Interviewer: What is the starting design, and how does it sit?

The target, a DUF4362 domain-containing protein from Paenibacillus: MMRKAAIIALALLLLTACGRVGDSGQTDGSGKSQGAGDDFPKVTEPYNPDRAIENGDVVNVHGKYSNLEKWNQFVTHVKEKQAGRMNVRITQYTIEGDPIFYELTYDGKQIYYTFDNSMDAFGSDLGRPSTTCEGLDTKQNDQGQSYVVLTGCVDQKTADTFYFAADAK

The starting minibinder, 78 residues long: MIEIETYDEDNFEIKVIKNKKTGLVNIAIFDKETDKKGFILFDKDGEILESFNVKEFMYSNSKKGKLFYKLIEKYKKQ

This is the structural model for those sequences.
Amino acid sequence: MMRKAAIIALALLLLTACGRVGDSGQTDGSGKSQGAGDDFPKVTEPYNPDRAIENGDVVNVHGKYSNLEKWNQFVTHVKEKQAGRMNVRITQYTIEGDPIFYELTYDGKQIYYTFDNSMDAFGSDLGRPSTTCEGLDTKQNDQGQSYVVLTGCVDQKTADTFYFAADAK
Amino acid sequence: MIEIETYDEDNFEIKVIKNKKTGLVNIAIFDKETDKKGFILFDKDGEILESFNVKEFMYSNSKKGKLFYKLIEKYKKQ
Repeated sequence: MMRKAAIIALALLLLTACGRVGDSGQTDGSGKSQGAGDDFPKVTEPYNPDRAIENGDVVNVHGKYSNLEKWNQFVTHVKEKQAGRMNVRITQYTIEGDPIFYELTYDGKQIYYTFDNSMDAFGSDLGRPSTTCEGLDTKQNDQGQSYVVLTGCVDQKTADTFYFAADAK
Repeated sequence: MIEIETYDEDNFEIKVIKNKKTGLVNIAIFDKETDKKGFILFDKDGEILESFNVKEFMYSNSKKGKLFYKLIEKYKKQ
């Protein structure tokens, strides 16, 4: 049953889950992934878009991307099954300016994916779930825009948090 | 300056989040039964800036789909 519940209620949600904000990223280096402290530049608070861009993150501010070529390189590397490890961190900003992280590490065989919403102040179920996936694919939405999806993932719930517009600019 | 309107049902949640300063509006949906999420983000003029998984919810002939569609139509450029 739909209730016409509190009209002015709390919390931002999407691509987020709630809980508590983790401690500062300084202690554990960066966001969470297998070997994350070594694979990605450190995330310090406040992690504004300029800092994320300087760190080499692929940065999404409300549909506007920076460092997009790094994403294109990662996709090519994985789809062509090139030898060698390649990492990419996508940092997406909420409308209030909190970062959400999508961390991908390709080890030459499979992708290790971590979704990290631990810095989303209005998020729910804060955490850093991880899974492994076999590859990438592209699907189109109902507006003809292409989206990247992770394929062959061990944990579909974690995989379903992944979001990237394939025709981003 | 953030306004939030939540429609919290037993099996889904929709949040309408509005930044009063910028006019940006995010309409987000979470399906509590499947844990699937979707969103659509409008600028101050009702143009779509970004969306994710909208088709999953909007066409489902369900209460959640009908409400999601209704809220999208409220902020979408006419």

Designer: Every structure and outcome here is a computed prediction, not a measurement. The binder's first strand runs beside the target's N-terminus. Binder I17, L24 and L41 gather around target I95, F39 and F52 rest against target Y163, and E50 hydrogen-bonds to target N60 and Y163.

Interviewer: How does affinity compare after N19K?

Designer: It is predicted to be far lower, so the start remains the working design. N19, on strand 2, hydrogen-bonds to the backbone of target I95. Lysine may be too long to replace that bond, and the variant cannot be placed reliably.

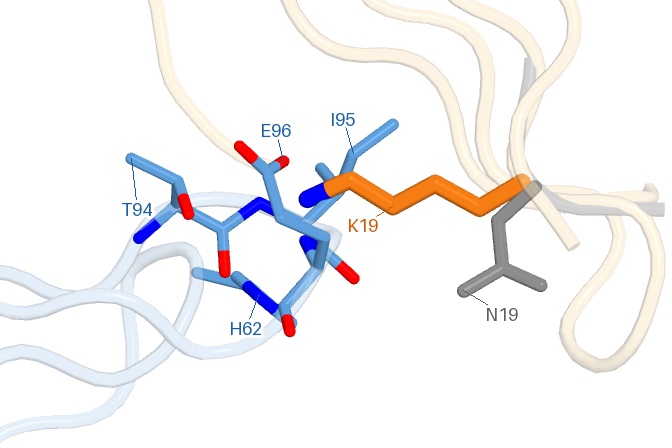
N19K near target I95 and E96, overlaid on the earlier pose, with the old side chain gray, the new one orange and target residues blue. Each close-up shows one of several predicted models, with close polar atoms joined by dashes; the text follows the consensus of the predictions, so the two can differ.

Interviewer: How would you classify I4Y/K18N/E50Y?

Designer: Strongly affinity-reducing in the prediction, with no dependable pose. I4 and K18 only graze the target, whereas E50, on strand 5, makes hydrogen bonds. A tyrosine might crowd that site, but no edit is isolated.

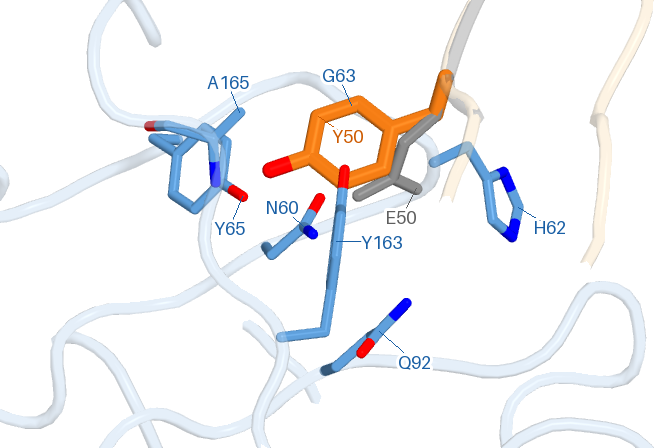
E50Y on the earlier pose, near target N60, G63 and Y163.

Interviewer: Does I4V/Y59K/K76M leave binding unchanged?

Designer: No, predicted binding goes up, and this becomes the working design. V4, on strand 1, meets target F122. K59, on helix 1, forms a salt bridge with target D142 as binder K55 leaves it. M76 makes no lasting contact. Either new interaction could explain the gain.

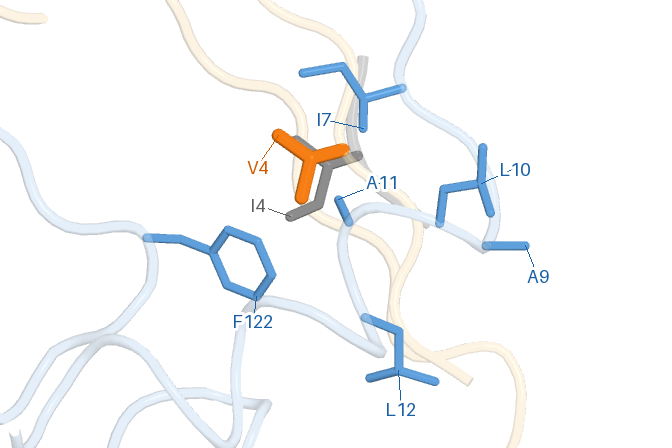
I4V near target I7 and F122.

Interviewer: Where does L49V/N53M put affinity?

Designer: At a comparable predicted level, so neither edit is kept. Position 49 only brushes target H62 with either side chain, and loop position 53 stays out of contact.

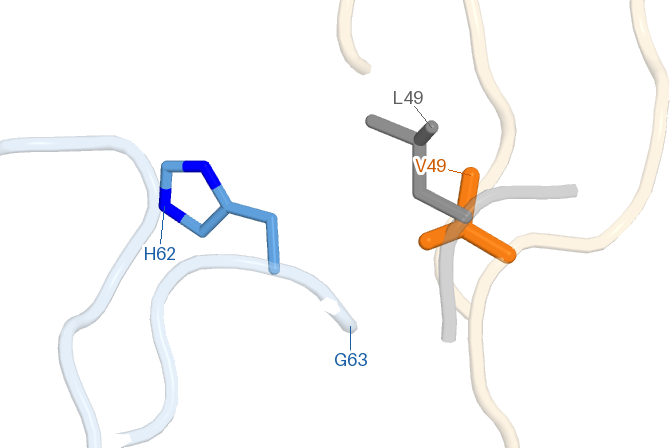
L49V beside target H62 and G63.

Interviewer: What kind of change is E50K/F52K/K59Y?

Designer: A sharply affinity-reducing one, by prediction, and the pose becomes uncertain. It reverses the charge facing target N60, removes the ring against target Y147 and Y163, and gives up the bridge to target D142. Any of these could matter.

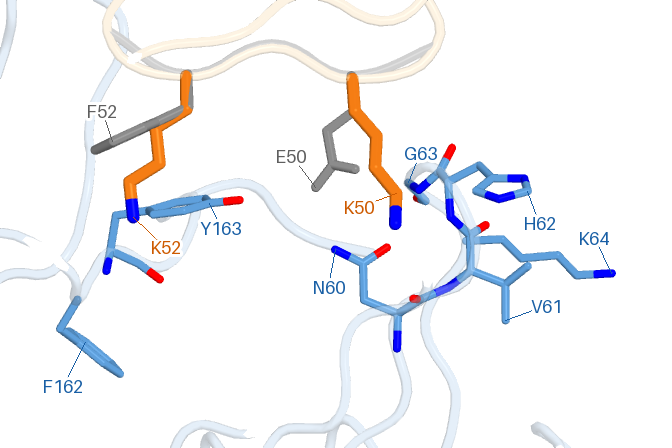
E50K/F52K on the earlier pose, near target N60, H62 and Y163.

Interviewer: Does binding stay the same with A28R?

Designer: No, predicted binding rises greatly, and R28 joins the working design. Alanine on strand 3 makes no steady contact. Arginine forms salt bridges with target E96 and D120, lies against target F122 and hydrogen-bonds to its backbone. Its long reach and positive, hydrogen-donating tip appear well matched to this acidic patch.

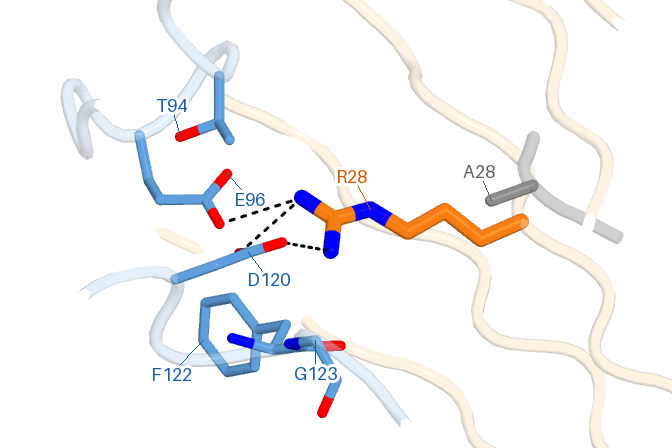
A28R among target E96, D120 and F122.

Interviewer: How does R28Y/T34N compare?

Designer: Predicted affinity is far lower. Tyrosine loses the arginine's interactions and merely skims target L14 in a shifted pose. Position 34 stays off the target, so the lost arginine is the likelier cause.

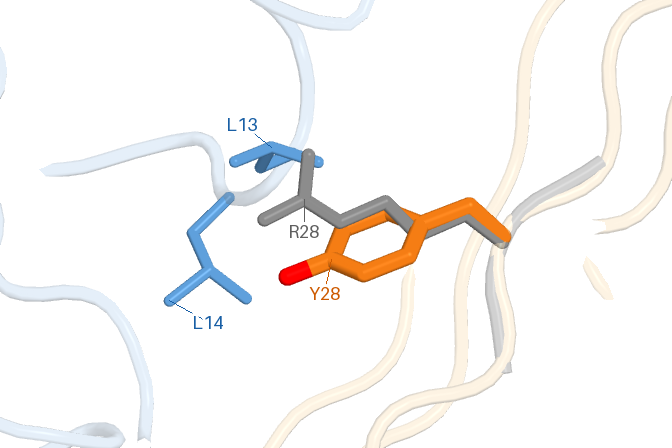
R28Y near target L13 and L14, with the old binder overlaid on the new pose.

Interviewer: Which class does K15Y/F30Y/L41A fall into?

Designer: It is predicted to be heavily affinity-reducing, and no trustworthy pose emerges. In the working design, K15 hydrogen-bonds to the backbone of target F122, F30 covers target S124 and D125, and L41 touches target H62 and I95. All change together, so the blame cannot be divided.

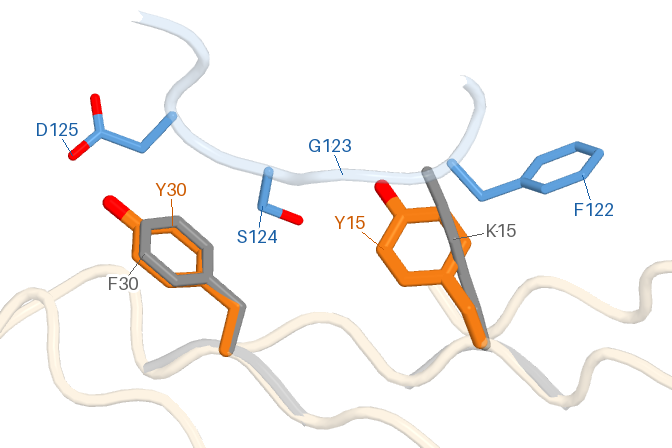
F30Y/K15Y on the earlier pose, along target F122 to D125.

Interviewer: Is binding unaffected by I2V/R28T/F39R?

Designer: No, modelled binding drops steeply and the pose moves. T28 makes no lasting contact, V2 keeps target F122 but loses target E96, and R39 hardly reaches target Y163. Losing R28 again accompanies a large fall, though the other edits may contribute.

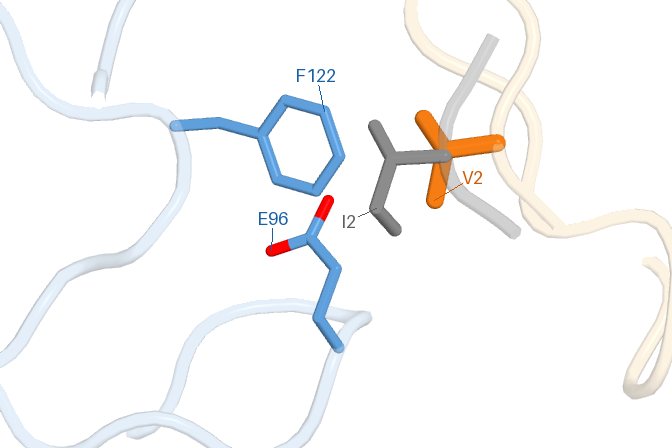
I2V near target E96 and F122, with the old binder overlaid on the new pose.

Interviewer: What happens to affinity with T6I/E9D/F39Y?

Designer: It is predicted to be higher, and all three carry forward. I6 pairs backbone to backbone with target A5, and binder I2 and D8 pair with target A9 and R3, as neighboring strands do in a sheet. Isoleucine's liking for strands may help. D9 touches target M2, while Y39 trades contact with target Y163 for a hydrogen bond to target Q92. The credit stays with the set.

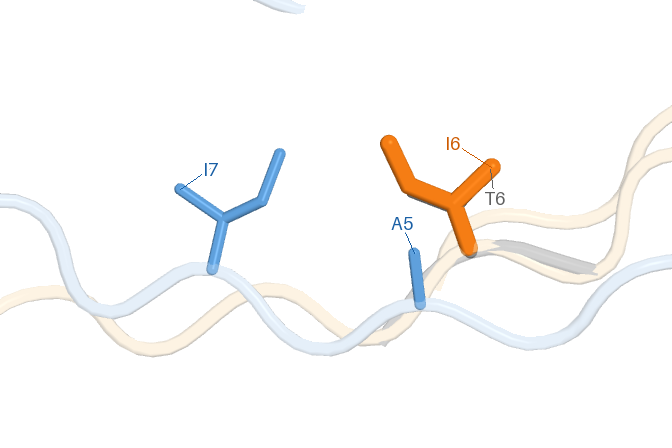
T6I beside target A5 and I7, with the old binder overlaid on the new pose.

Interviewer: How do you class K37R/E50K/K55W?

Designer: As severely affinity-reducing in the model, with no reliable placement. K37 bonds to the backbone of target S124, E50 to target N60 and Q92, and K55 now holds the bridge to target D142. E50K recurs in a large loss, but again not alone.

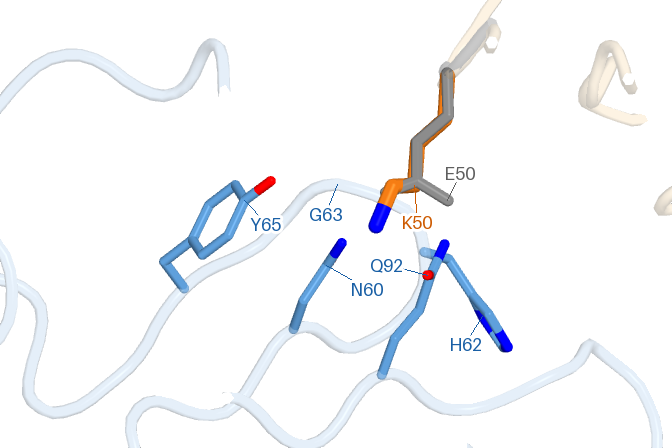
E50K on the earlier pose, near target N60, H62 and Q92.

Interviewer: Does F30W/L41H/K55M leave binding where it is?

Designer: No, predicted binding falls a long way. W30 keeps target S124 but loses D125, and H41 keeps target I95 but loses H62. Uncharged M55 swaps the salt bridge for a contact with target Q143. A polar histidine may suit the greasy I95 cluster poorly, though that is not tested separately.

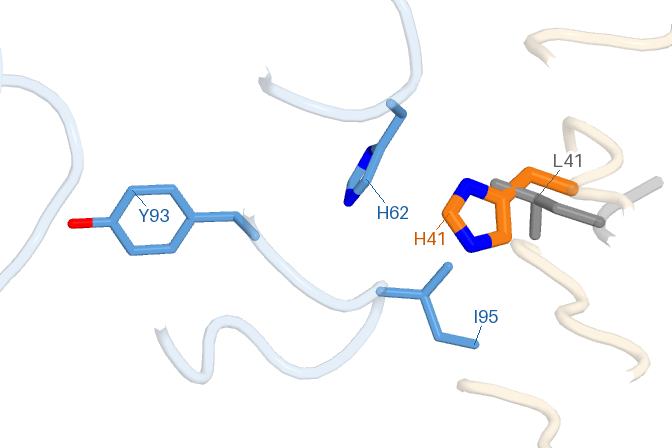
L41H near target H62 and I95.

Interviewer: How does affinity look with V54A?

Designer: Roughly unchanged in the prediction, so V54 stays. This helix 1 position makes no steady contact either way, and the contacts that shift elsewhere have no clear net effect.

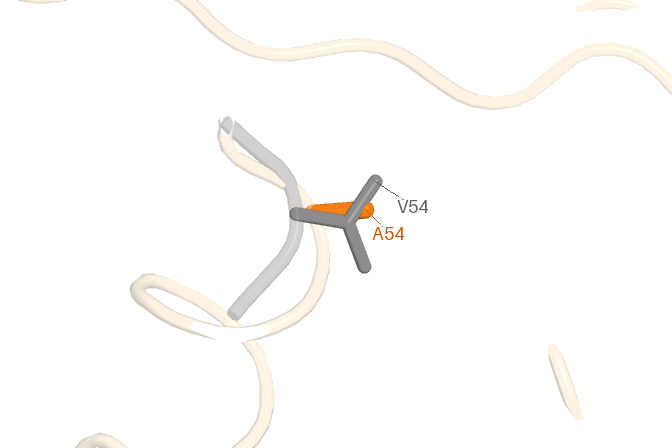
V54A, with no target residue close enough to draw.

Interviewer: What category fits D35T/K36Q?

Designer: Predicted neutral, and not adopted. On strand 4, T35 gives up a salt bridge to target K157 but also ends the like-charge approach to target D125, so the effects may cancel. Q36 adds a hydrogen bond to target D160 without evident benefit.

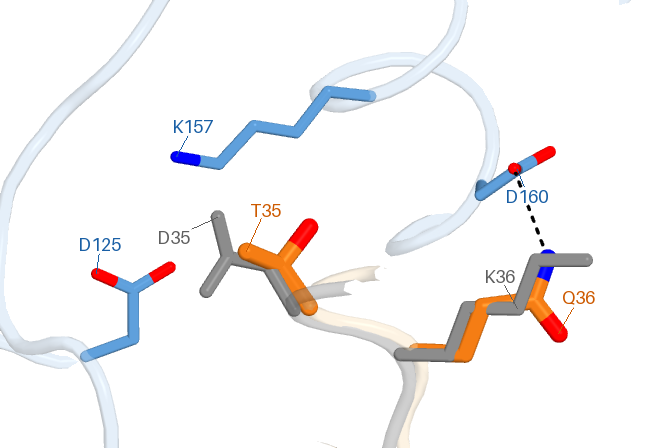
D35T/K36Q near target D125, K157 and D160.

Interviewer: Does binding hold with I17S/L41V/L67A?

Designer: No, it is predicted to go down. S17 gains a hydrogen bond to target E96 but loses target F122. V41 loses target H62 and scarcely reaches I95, while A67 still touches target M2. The smaller side chains probably cover the hydrophobic surface less well.

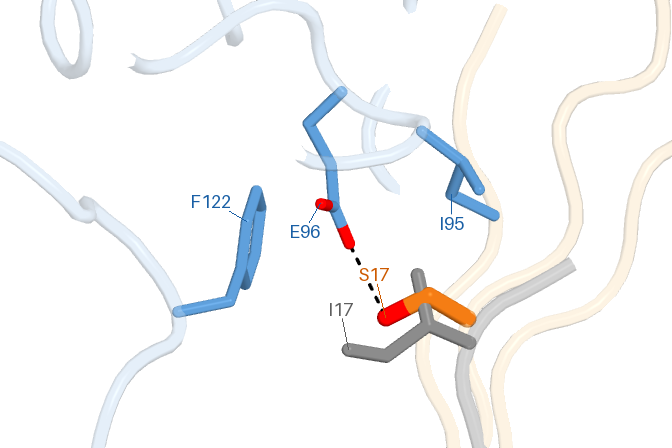
I17S beside target I95, E96 and F122.

Interviewer: How does D35T/E50L measure up?

Designer: Predicted affinity is higher, and both enter the working design. T35 still touches target K157. L50 replaces hydrogen bonds with a nonpolar contact against target Q92, and binder L49 settles against target H62. Since D35T was part of a neutral step, E50L is the likelier contributor, perhaps because it avoids partly burying a charge. Evidently the glutamate's bonds are dispensable.

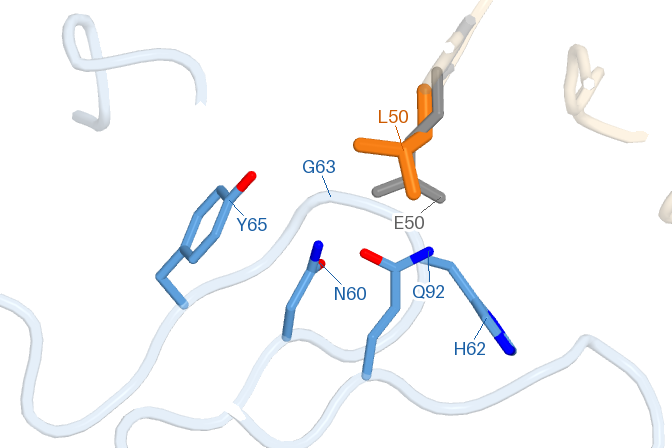
E50L near target N60, H62 and Q92.

Interviewer: How would you label D9E/N26D/T35E?

Designer: Neutral by prediction, so the working design stands. E35 restores both the attraction to target K157 and the repulsion from target D125. D26 touches target I95 as asparagine does, and position 9 still only grazes the target's N-terminus.

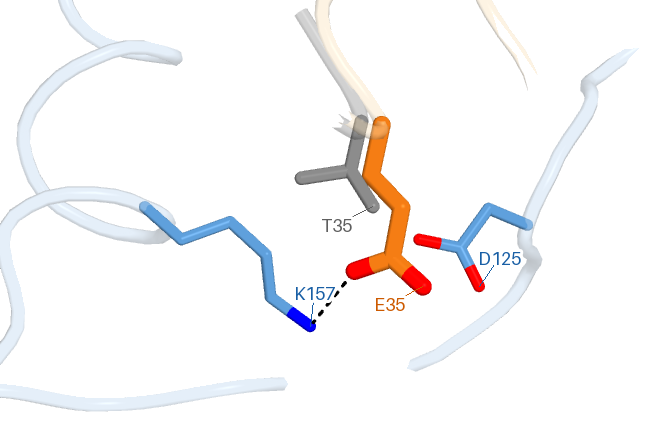
T35E near target D125 and K157.

Interviewer: Does D8E/I17Y leave binding unchanged?

Designer: No, computed binding drops sharply, and the pose is unresolved. D8 has backbone pairing and a salt bridge with target R3, and I17 sits against target I95 and F122. Glutamate preserves the charge, so crowding by tyrosine is a plausible but unproven cause.

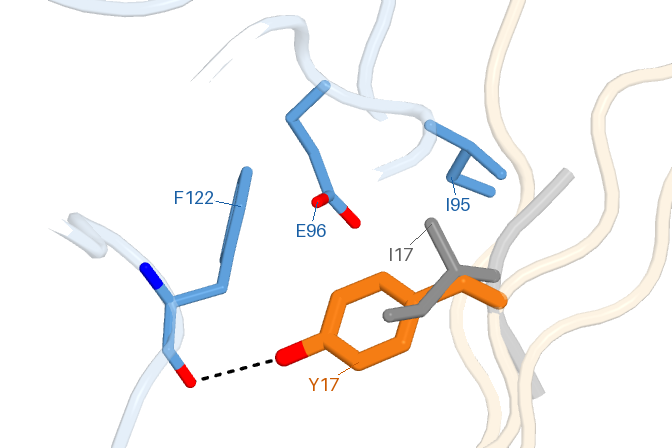
I17Y on the earlier pose, near target I95, E96 and F122.

Interviewer: Which design comes out best overall?

Designer: The one from the D35T/E50L step, carrying I4V/T6I/E9D/A28R/D35T/F39Y/E50L/Y59K/K76M. It is predicted to bind far better than the start, with a confidently modelled interface.

Its sequence: MIEVEIYDDDNFEIKVIKNKKTGLVNIRIFDKETTKKGYILFDKDGEILLSFNVKEFMKSNSKKGKLFYKLIEKYMKQ

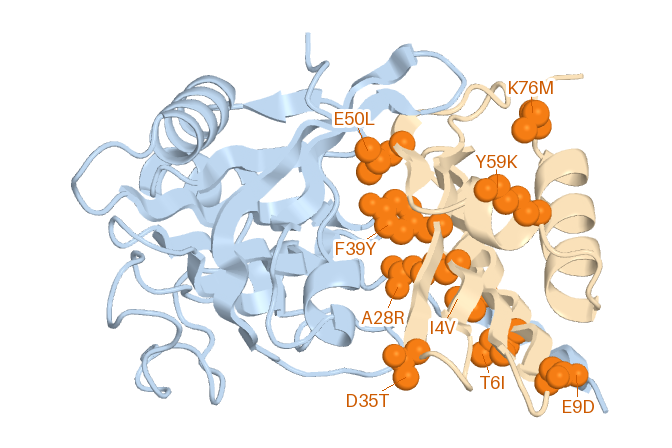
The final complex, with the target pale blue, the binder pale orange and side chains that differ from the start as orange spheres.

Interviewer: So what does this target want from a binder?

Designer: Most clearly, the predictions favor arginine at binder position 28, reaching target E96, D120 and F122, and asparagine over lysine at 19, against the backbone of target I95. Single edits support both.

The remaining evidence comes from combined edits. It favors a first strand that pairs with the target's N-terminus, and medium-sized hydrophobic side chains at 17 and 41 around target I95. The best design also presents Y39 and L50 to target Q92, and keeps F30 over target S124, F52 against target Y163 and K55 by target D142. Position 35 tolerates threonine or an acid.

The predictions argue against replacing R28 or lengthening N19 to lysine and, less firmly, against lysine or tyrosine at 50 and small, polar or bulky substitutes at 17 and 41.